The binder covers a mostly helical surface of the FAD assembly factor SdhE from Pseudomonadota, taking in an arginine-rich helix, the loop after it, and a neighbouring stretch of acidic and aromatic residues. It is a 94-residue minibinder that meets this surface with two helices. All structures here, and every gain, loss or lack of change, are computed rather than measured.

Target sequence: MTEFEQGGSSENRRKRLLFRAQRRGFKEVDLIFGAYANANLAGLDEAGLDQFEALLTAPDQDVYAWLRGAAPVPADCDNPVFAGLKAVCEQQAPRWTS

Starting binder, the initial working design: GEQERFQQNLAMLVRNYYFTKARLREHKRDLRRLERKGRLSDDEEMEKDSTKILIEHTKRNIESIKRKFREEKRRHREWRRRNPGAPAFTGKMD

This is the structural model for those sequences.
């Protein structure tokens, strides 16, 4: 009971993060976050969930600029979750141009 | 080149502005629907709380897009002074 209440809370946290990941403000970020979350969210530990939530909280235009290399990613967002999002972005980039 | 990059960036910002405004209207509609129900399941309570977070994030996104658009237009204008003949961007945000 001691370390608790993280198990049920952790599953609920993942549900909340998935809900948010699928409901971004514009198409490119919507696709990238949604695809990443569907494939990876279940496997992230607490540090990974913190990294993912921080990226969900950042302005979508900033995240997209970082993913495209149009602006440098901040050091505290330069992490394995961001690297995973970037890999998804690179797989999907041609699909949202006209 | 540089002119094409400015034009593409500005067009992207205008498109994303309108998508984000539409998404804000969707989130506000979803929140009103949940608030009007007399009793919510645990999942619906989670959706309500998450939708409030999405509304605030979406509002911040709109302001960020507007700011980036003004900045990119300024940079494009400065670049055009050094590169005569390149046309201005003509799209708008309302």
């Amino acid at each position: 009971m001691t370390e608790f209440e993280q198990g049920g809370s952790s599953e609920n946290r993942r549900k909340r993060l998935l809900f948010r990941a699928q409901r971004r403000g514009f198409k490119e970020v919507d696709l990238i976050f949604g695809a990443y979350a569907n494939a990876n969210l279940a496997g992230l530990d607490e540090a990974g969930l913190d990294q993912f939530e921080a990226l969900l909280t950042a302005p979508d235009q900033d995240v997209y600029a970082w993913l495209r290399g149009a602006a440098p990613v901040p050091a505290d967002c330069d992490n394995p979750v961001f690297a995973g999002l970037k890999a998804v972005c690179e797989q999907q980039a041609p699909r949202w141009t006209s | 080149g540089e002119q094409e990059r400015f034009q593409q960036n500005l067009a992207m910002l205008v498109r994303n502005y309108y998508f984000t405004k539409a998404r804000l209207r969707e989130h506000k509609r979803d929140l009103r629907r949940l608030e009007r129900k007399g009793r919510l399941s645990d999942d619906e309570e989670m959706e309500k709380d998450s939708t409030k977070i999405l509304i605030e994030h979406t509002k911040r996104n709109i302001e960020s897009i507007k700011r980036k658009f003004r900045e990119e237009k300024r940079r494009h204008r400065e670049w055009r002074r050094r590169n005569p003949g390149a046309p201005a961007f003509t799209g708008k945000m309302d």

Trial 1 is E47->Y + H57->Y, both in binder helix 2. E47 rests on target F19, while H57 touches target T57 and hydrogen-bonds to target R24 and the L56 and T57 backbone. Scoring the pair suggests poorer binding. Y47 keeps its contact, and Y57 still reaches R24 and T57 but moves its other bonds to target A58 and D60. The longer ring may fit this site less well, though neither substitution is isolated.

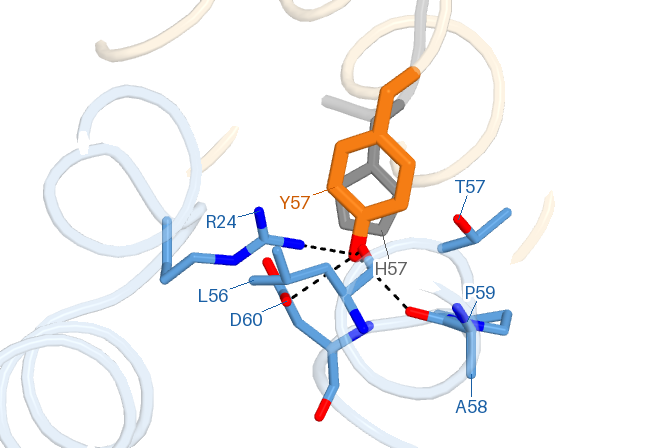
H57->Y beside target R24, T57 and D60, with the old side chain gray, the new one orange and target residues blue. These views use one predicted model apiece and draw its polar contacts as dashes; some don't hold up in repeat predictions, and the text doesn't count them.

Trial 2 is N9->Y + K68->H. N9, in helix 1, only grazes target R68; K68, in helix 2, lies on target Q61 and forms a salt bridge with D62. Following these substitutions, the complex shows improved predicted binding, and both enter the working design. Y9 packs against target R68, while H68 stays on Q61 and hydrogen-bonds to D62. Binder N16, R60 and S64 also gain contacts with target Q61, T57 and P59, respectively. A ring against arginine plausibly helps, but the credit belongs to the pair.

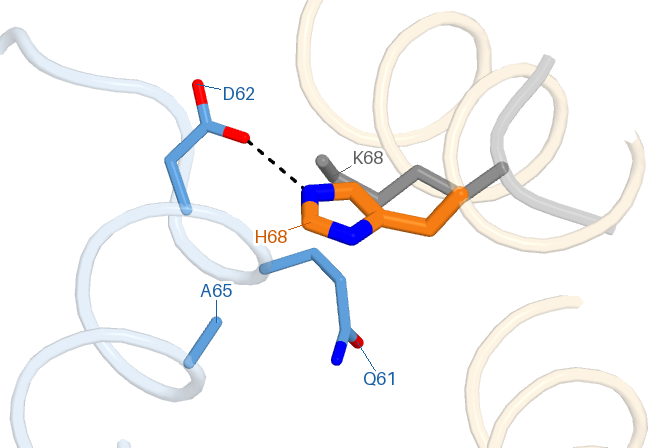
K68->H with target Q61, D62 and A65.

Trial 3 is N16->M + R67->Y. N16, in helix 1, touches target F26 and hydrogen-bonds to Q61; R67, in helix 2, pairs with target D62. Once both are made, the modelled interaction is severely undermined. M16 touches F26 and Q61 without the hydrogen bond, Y67 finds no lasting contact, and binder R15 and I65 lose contacts too. Giving up several polar interactions together probably accounts for the drop.

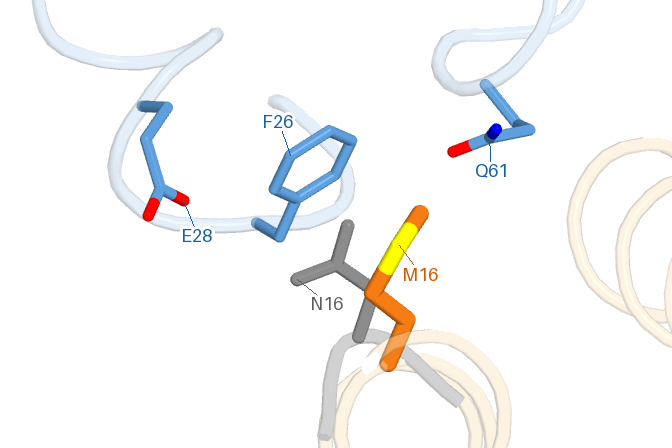
N16->M with target F26, E28 and Q61.

Trial 4 is R15->L + R60->K. R15, in helix 1, forms a salt bridge with target E28, and R60, in helix 2, bonds to the target T57 backbone. For this variant, predicted binding persists about unchanged. L15 has no steady partner, K60 merely brushes target P59, and binder T20 loses a bond to target G25. Both arginines appear dispensable, but as with every tie, the working design stays as it is.

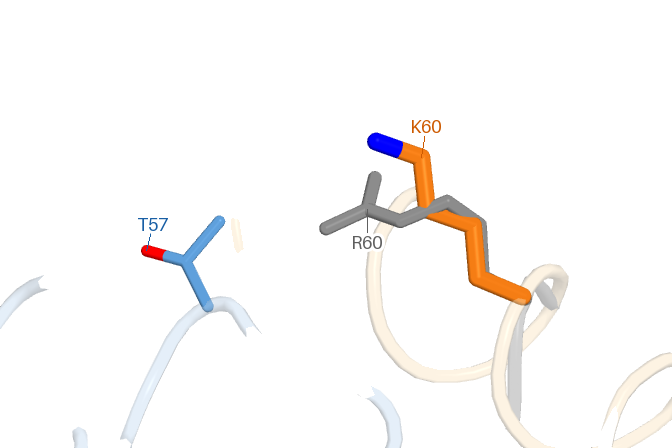
R60->K with target T57.

Trial 5 is N61->S in helix 2, where asparagine packs against target D60 and bonds to its side chain and backbone. This substitution improves predicted binding and joins the working design. Serine keeps only the backbone bond. Lost contacts do not explain a gain, but perhaps the smaller residue makes that bond with less crowding.

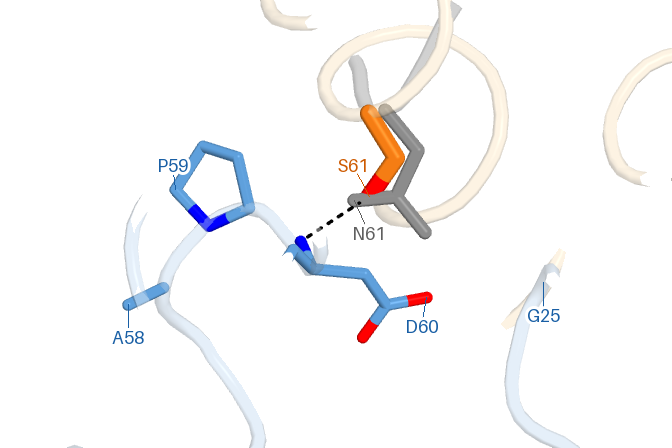
N61->S with target G25, A58, P59 and D60.

Trial 6, H68->M, replaces the histidine that touches target Q61 and bonds to D62. Scoring it suggests essentially unchanged binding. Methionine lies against both residues, while binder Y9 and T20 each lose a contact. Packing seems able to stand in for the hydrogen bond here.

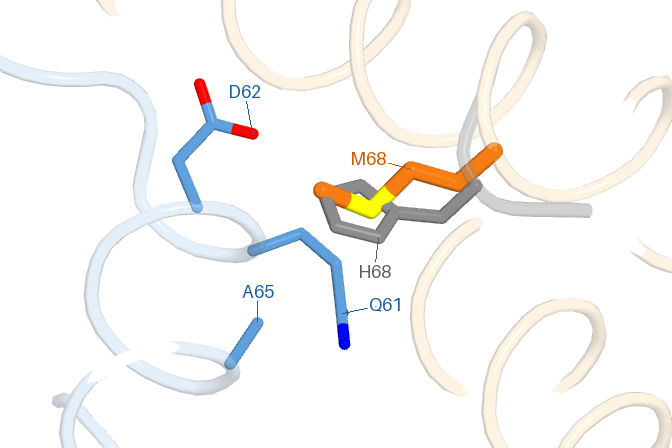
H68->M with target Q61, D62 and A65.

Trial 7, Y9->W, enlarges the ring resting on target R68. Following the swap, the complex shows about the same computed binding. Tryptophan reaches target Y64 and A70 as well, so tyrosine may already supply the useful packing.

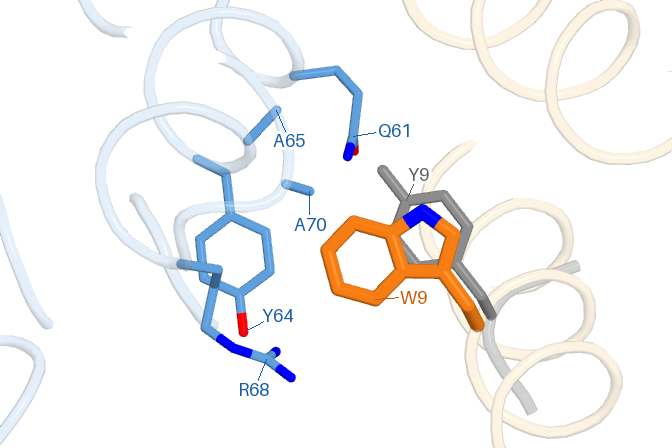
Y9->W with target Y64, R68 and A70.

Trial 8 is N16->F + I53->V. N16 contacts target F26 and Q61, and I53, in helix 2, leans on target R20. Once both are made, the predicted interaction is preserved. F16 spreads over target F26, E28, Q61 and Y64, and V53 still reaches R20. Broader packing may offset the lost hydrogen bond. Since asparagine is replaceable here, suspicion for trial 3 shifts toward R67->Y.

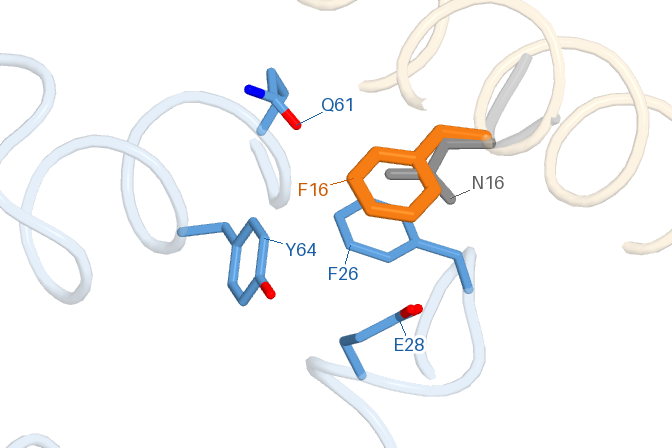
N16->F with target F26, E28, Q61 and Y64.

Trial 9, S50->D, alters a helix 2 serine lying on target F19. For this variant, binding is expected to stay much the same. Aspartate keeps that contact and adds a salt bridge to target R16, whose benefit may be cancelled by the cost of stripping water from the charges.

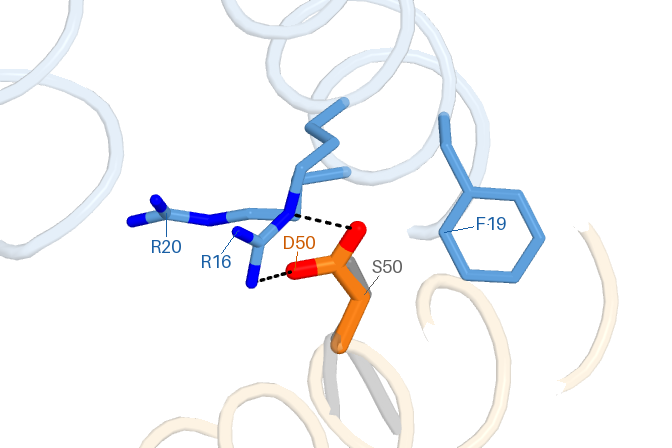
S50->D with target R16, F19 and R20.

Trial 10 is L54->N + R60->F. L54, in helix 2, nestles among target F19, R20 and R23, and R60 bonds to the target T57 backbone. The pair impairs predicted binding. N54 retains only R20, and F60 hardly reaches target P59. Because trial 4 tolerates losing the R60 bond, the missing leucine packing is the likelier cause.

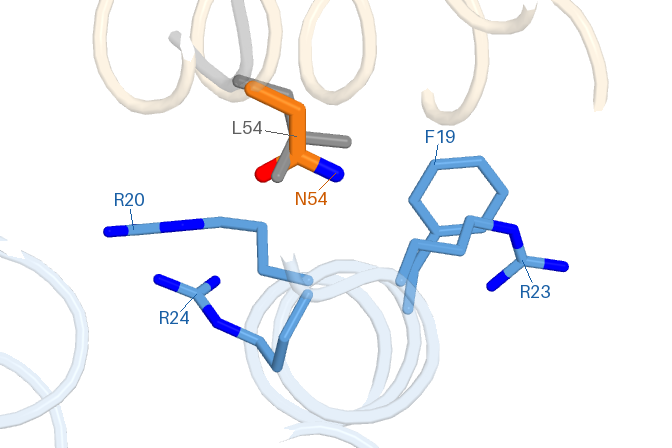
L54->N with target F19, R20, R23 and R24.

Trial 11 is Y9->N + S64->E. Y9 rests on target R68; S64, in helix 2, touches target P59 and bonds to D62. Scoring them suggests poorer binding. N9 scarcely meets R68, and E64 puts negative charge beside D62. Binder R67 loses its salt bridge to D62, and binder N16 its bond to target Q61. Repulsion and lost ring packing could both contribute.

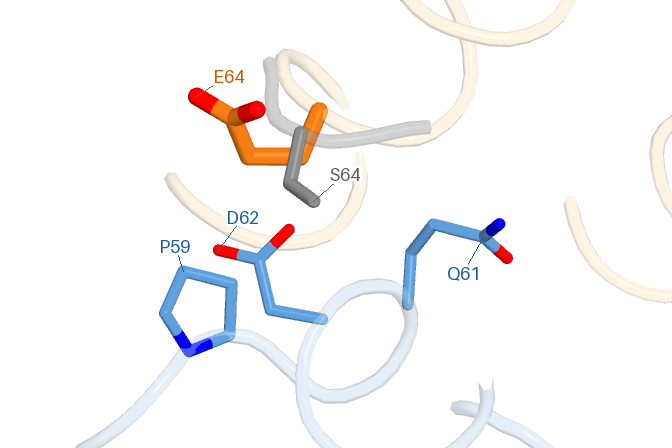
S64->E with target P59, Q61 and D62.

Trial 12 is T20->W + L54->Y. T20, in helix 1, sits against target G25 and bonds to its backbone, while L54 contacts target F19, R20 and R23. Following these substitutions, predicted binding is greatly impaired. The binder cannot be placed reliably, so the new contacts are unknown. One or both rings may be too bulky for these close-fitting sites.

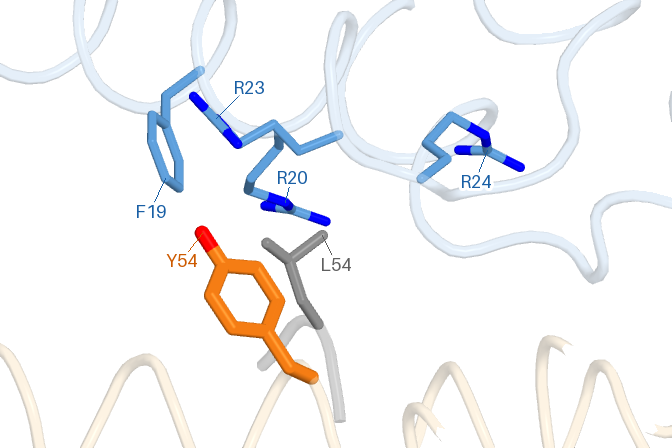
L54->Y with target F19, R20, R23 and R24.

Trial 13, L13->Q, changes a helix 1 leucine touching target Q61. Once it is made, the modelled interaction holds at about the same strength. Q13 largely withdraws from Q61. Binder N16, T20 and R23 lose polar contacts, but new ones from binder Y9, M12 and N16 may compensate.

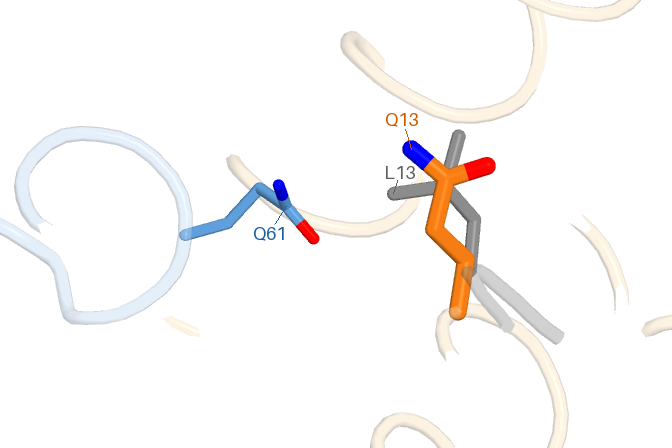
L13->Q with target Q61.

Trial 14 is H57->K + I65->N, both in helix 2. H57 now bonds to target R24 and the L56 and A58 backbone, and I65 lies on target Q61. For this variant, predicted binding deteriorates. K57 gains a salt bridge to target D60 but loses the histidine's bonds and brings positive charge near R24, while N65 only skims Q61. Either change could be responsible, although trial 1 also points to a preference for histidine.

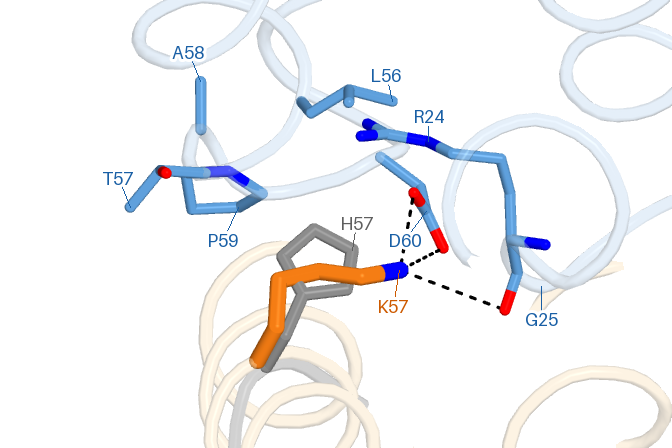
H57->K with target R24, L56, T57, A58 and D60.

Trial 15, E47->K, reverses the charge of a residue resting on target F19. It hardly moves predicted binding. Lysine rests on the same ring, suggesting that the side chain's hydrocarbon portion matters more than its charge.

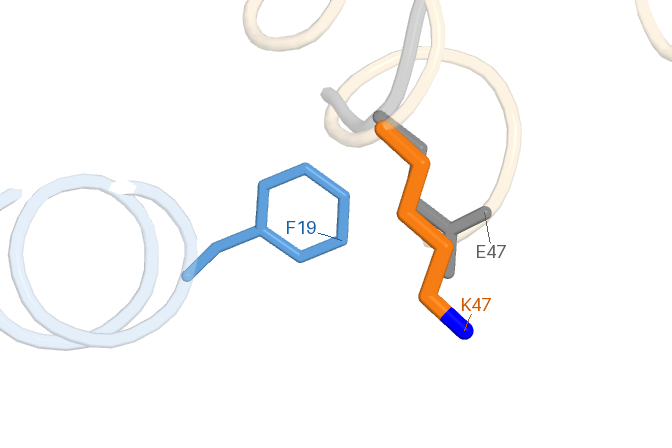
E47->K with target F19.

Trial 16, F19->Y, concerns the binder's own F19 in helix 1, now only in glancing contact with target G25 and F26. Scoring it suggests unchanged binding. Tyrosine settles against F26, apparently adding too little to matter.

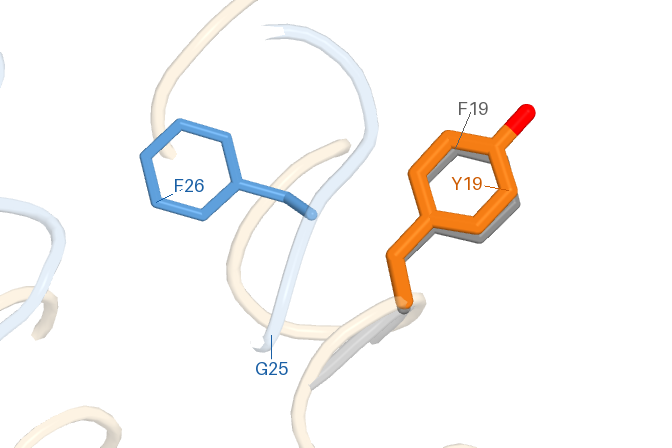
Binder F19->Y with target G25 and F26.

Trial 17 is L13->F + E47->D, at residues touching target Q61 and F19, respectively. Following both, the complex shows similar computed binding. Each keeps its partner, and binder Y9 and M46 pick up extra contacts. Both positions seem permissive, in line with trials 13 and 15.

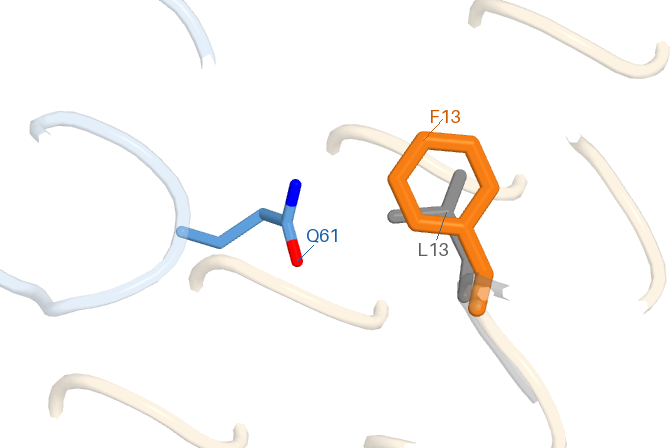
L13->F with target Q61.

The best design in the series carries N9->Y + N61->S + K68->H. Its predicted binding is far better than the start's, and its interface is modelled with confidence.

Final sequence: GEQERFQQYLAMLVRNYYFTKARLREHKRDLRRLERKGRLSDDEEMEKDSTKILIEHTKRSIESIKRHFREEKRRHREWRRRNPGAPAFTGKMD

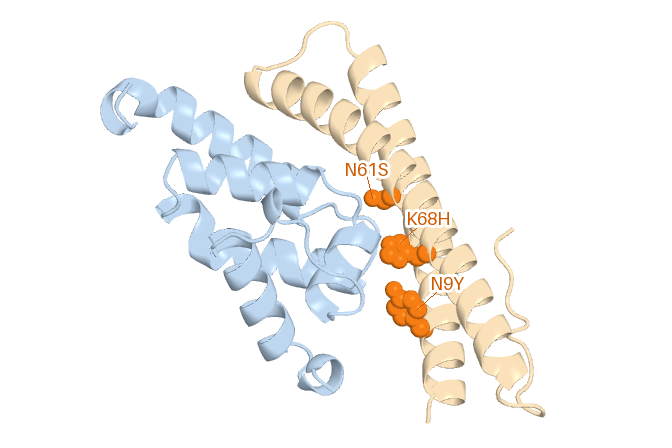
The final complex, with the target pale blue, the binder pale orange and side chains that differ from the start as orange spheres.

For this target, the predictions favor a helix 2 with a medium-sized hydrophobe, L54, against target F19, R20 and R23, and with H57 bonding to target R24 and the nearby backbone. They favor serine at binder 61, the only gain traced to a single substitution, and S64, R67 and H68 around target D62, though methionine also serves at 68. On helix 1, they favor an aromatic at 9 against target R68 and a compact T20 against target G25. Most of these preferences rest on paired substitutions, so hold them loosely.

Binder positions 13, 15, 19, 47, 50 and 53 accept at least some changes without predicted benefit. The things to avoid appear to be large rings at 20 and 54 together, polar replacements for L54 or I65, tyrosine or lysine at 57, an acid at 64, and removal of R67.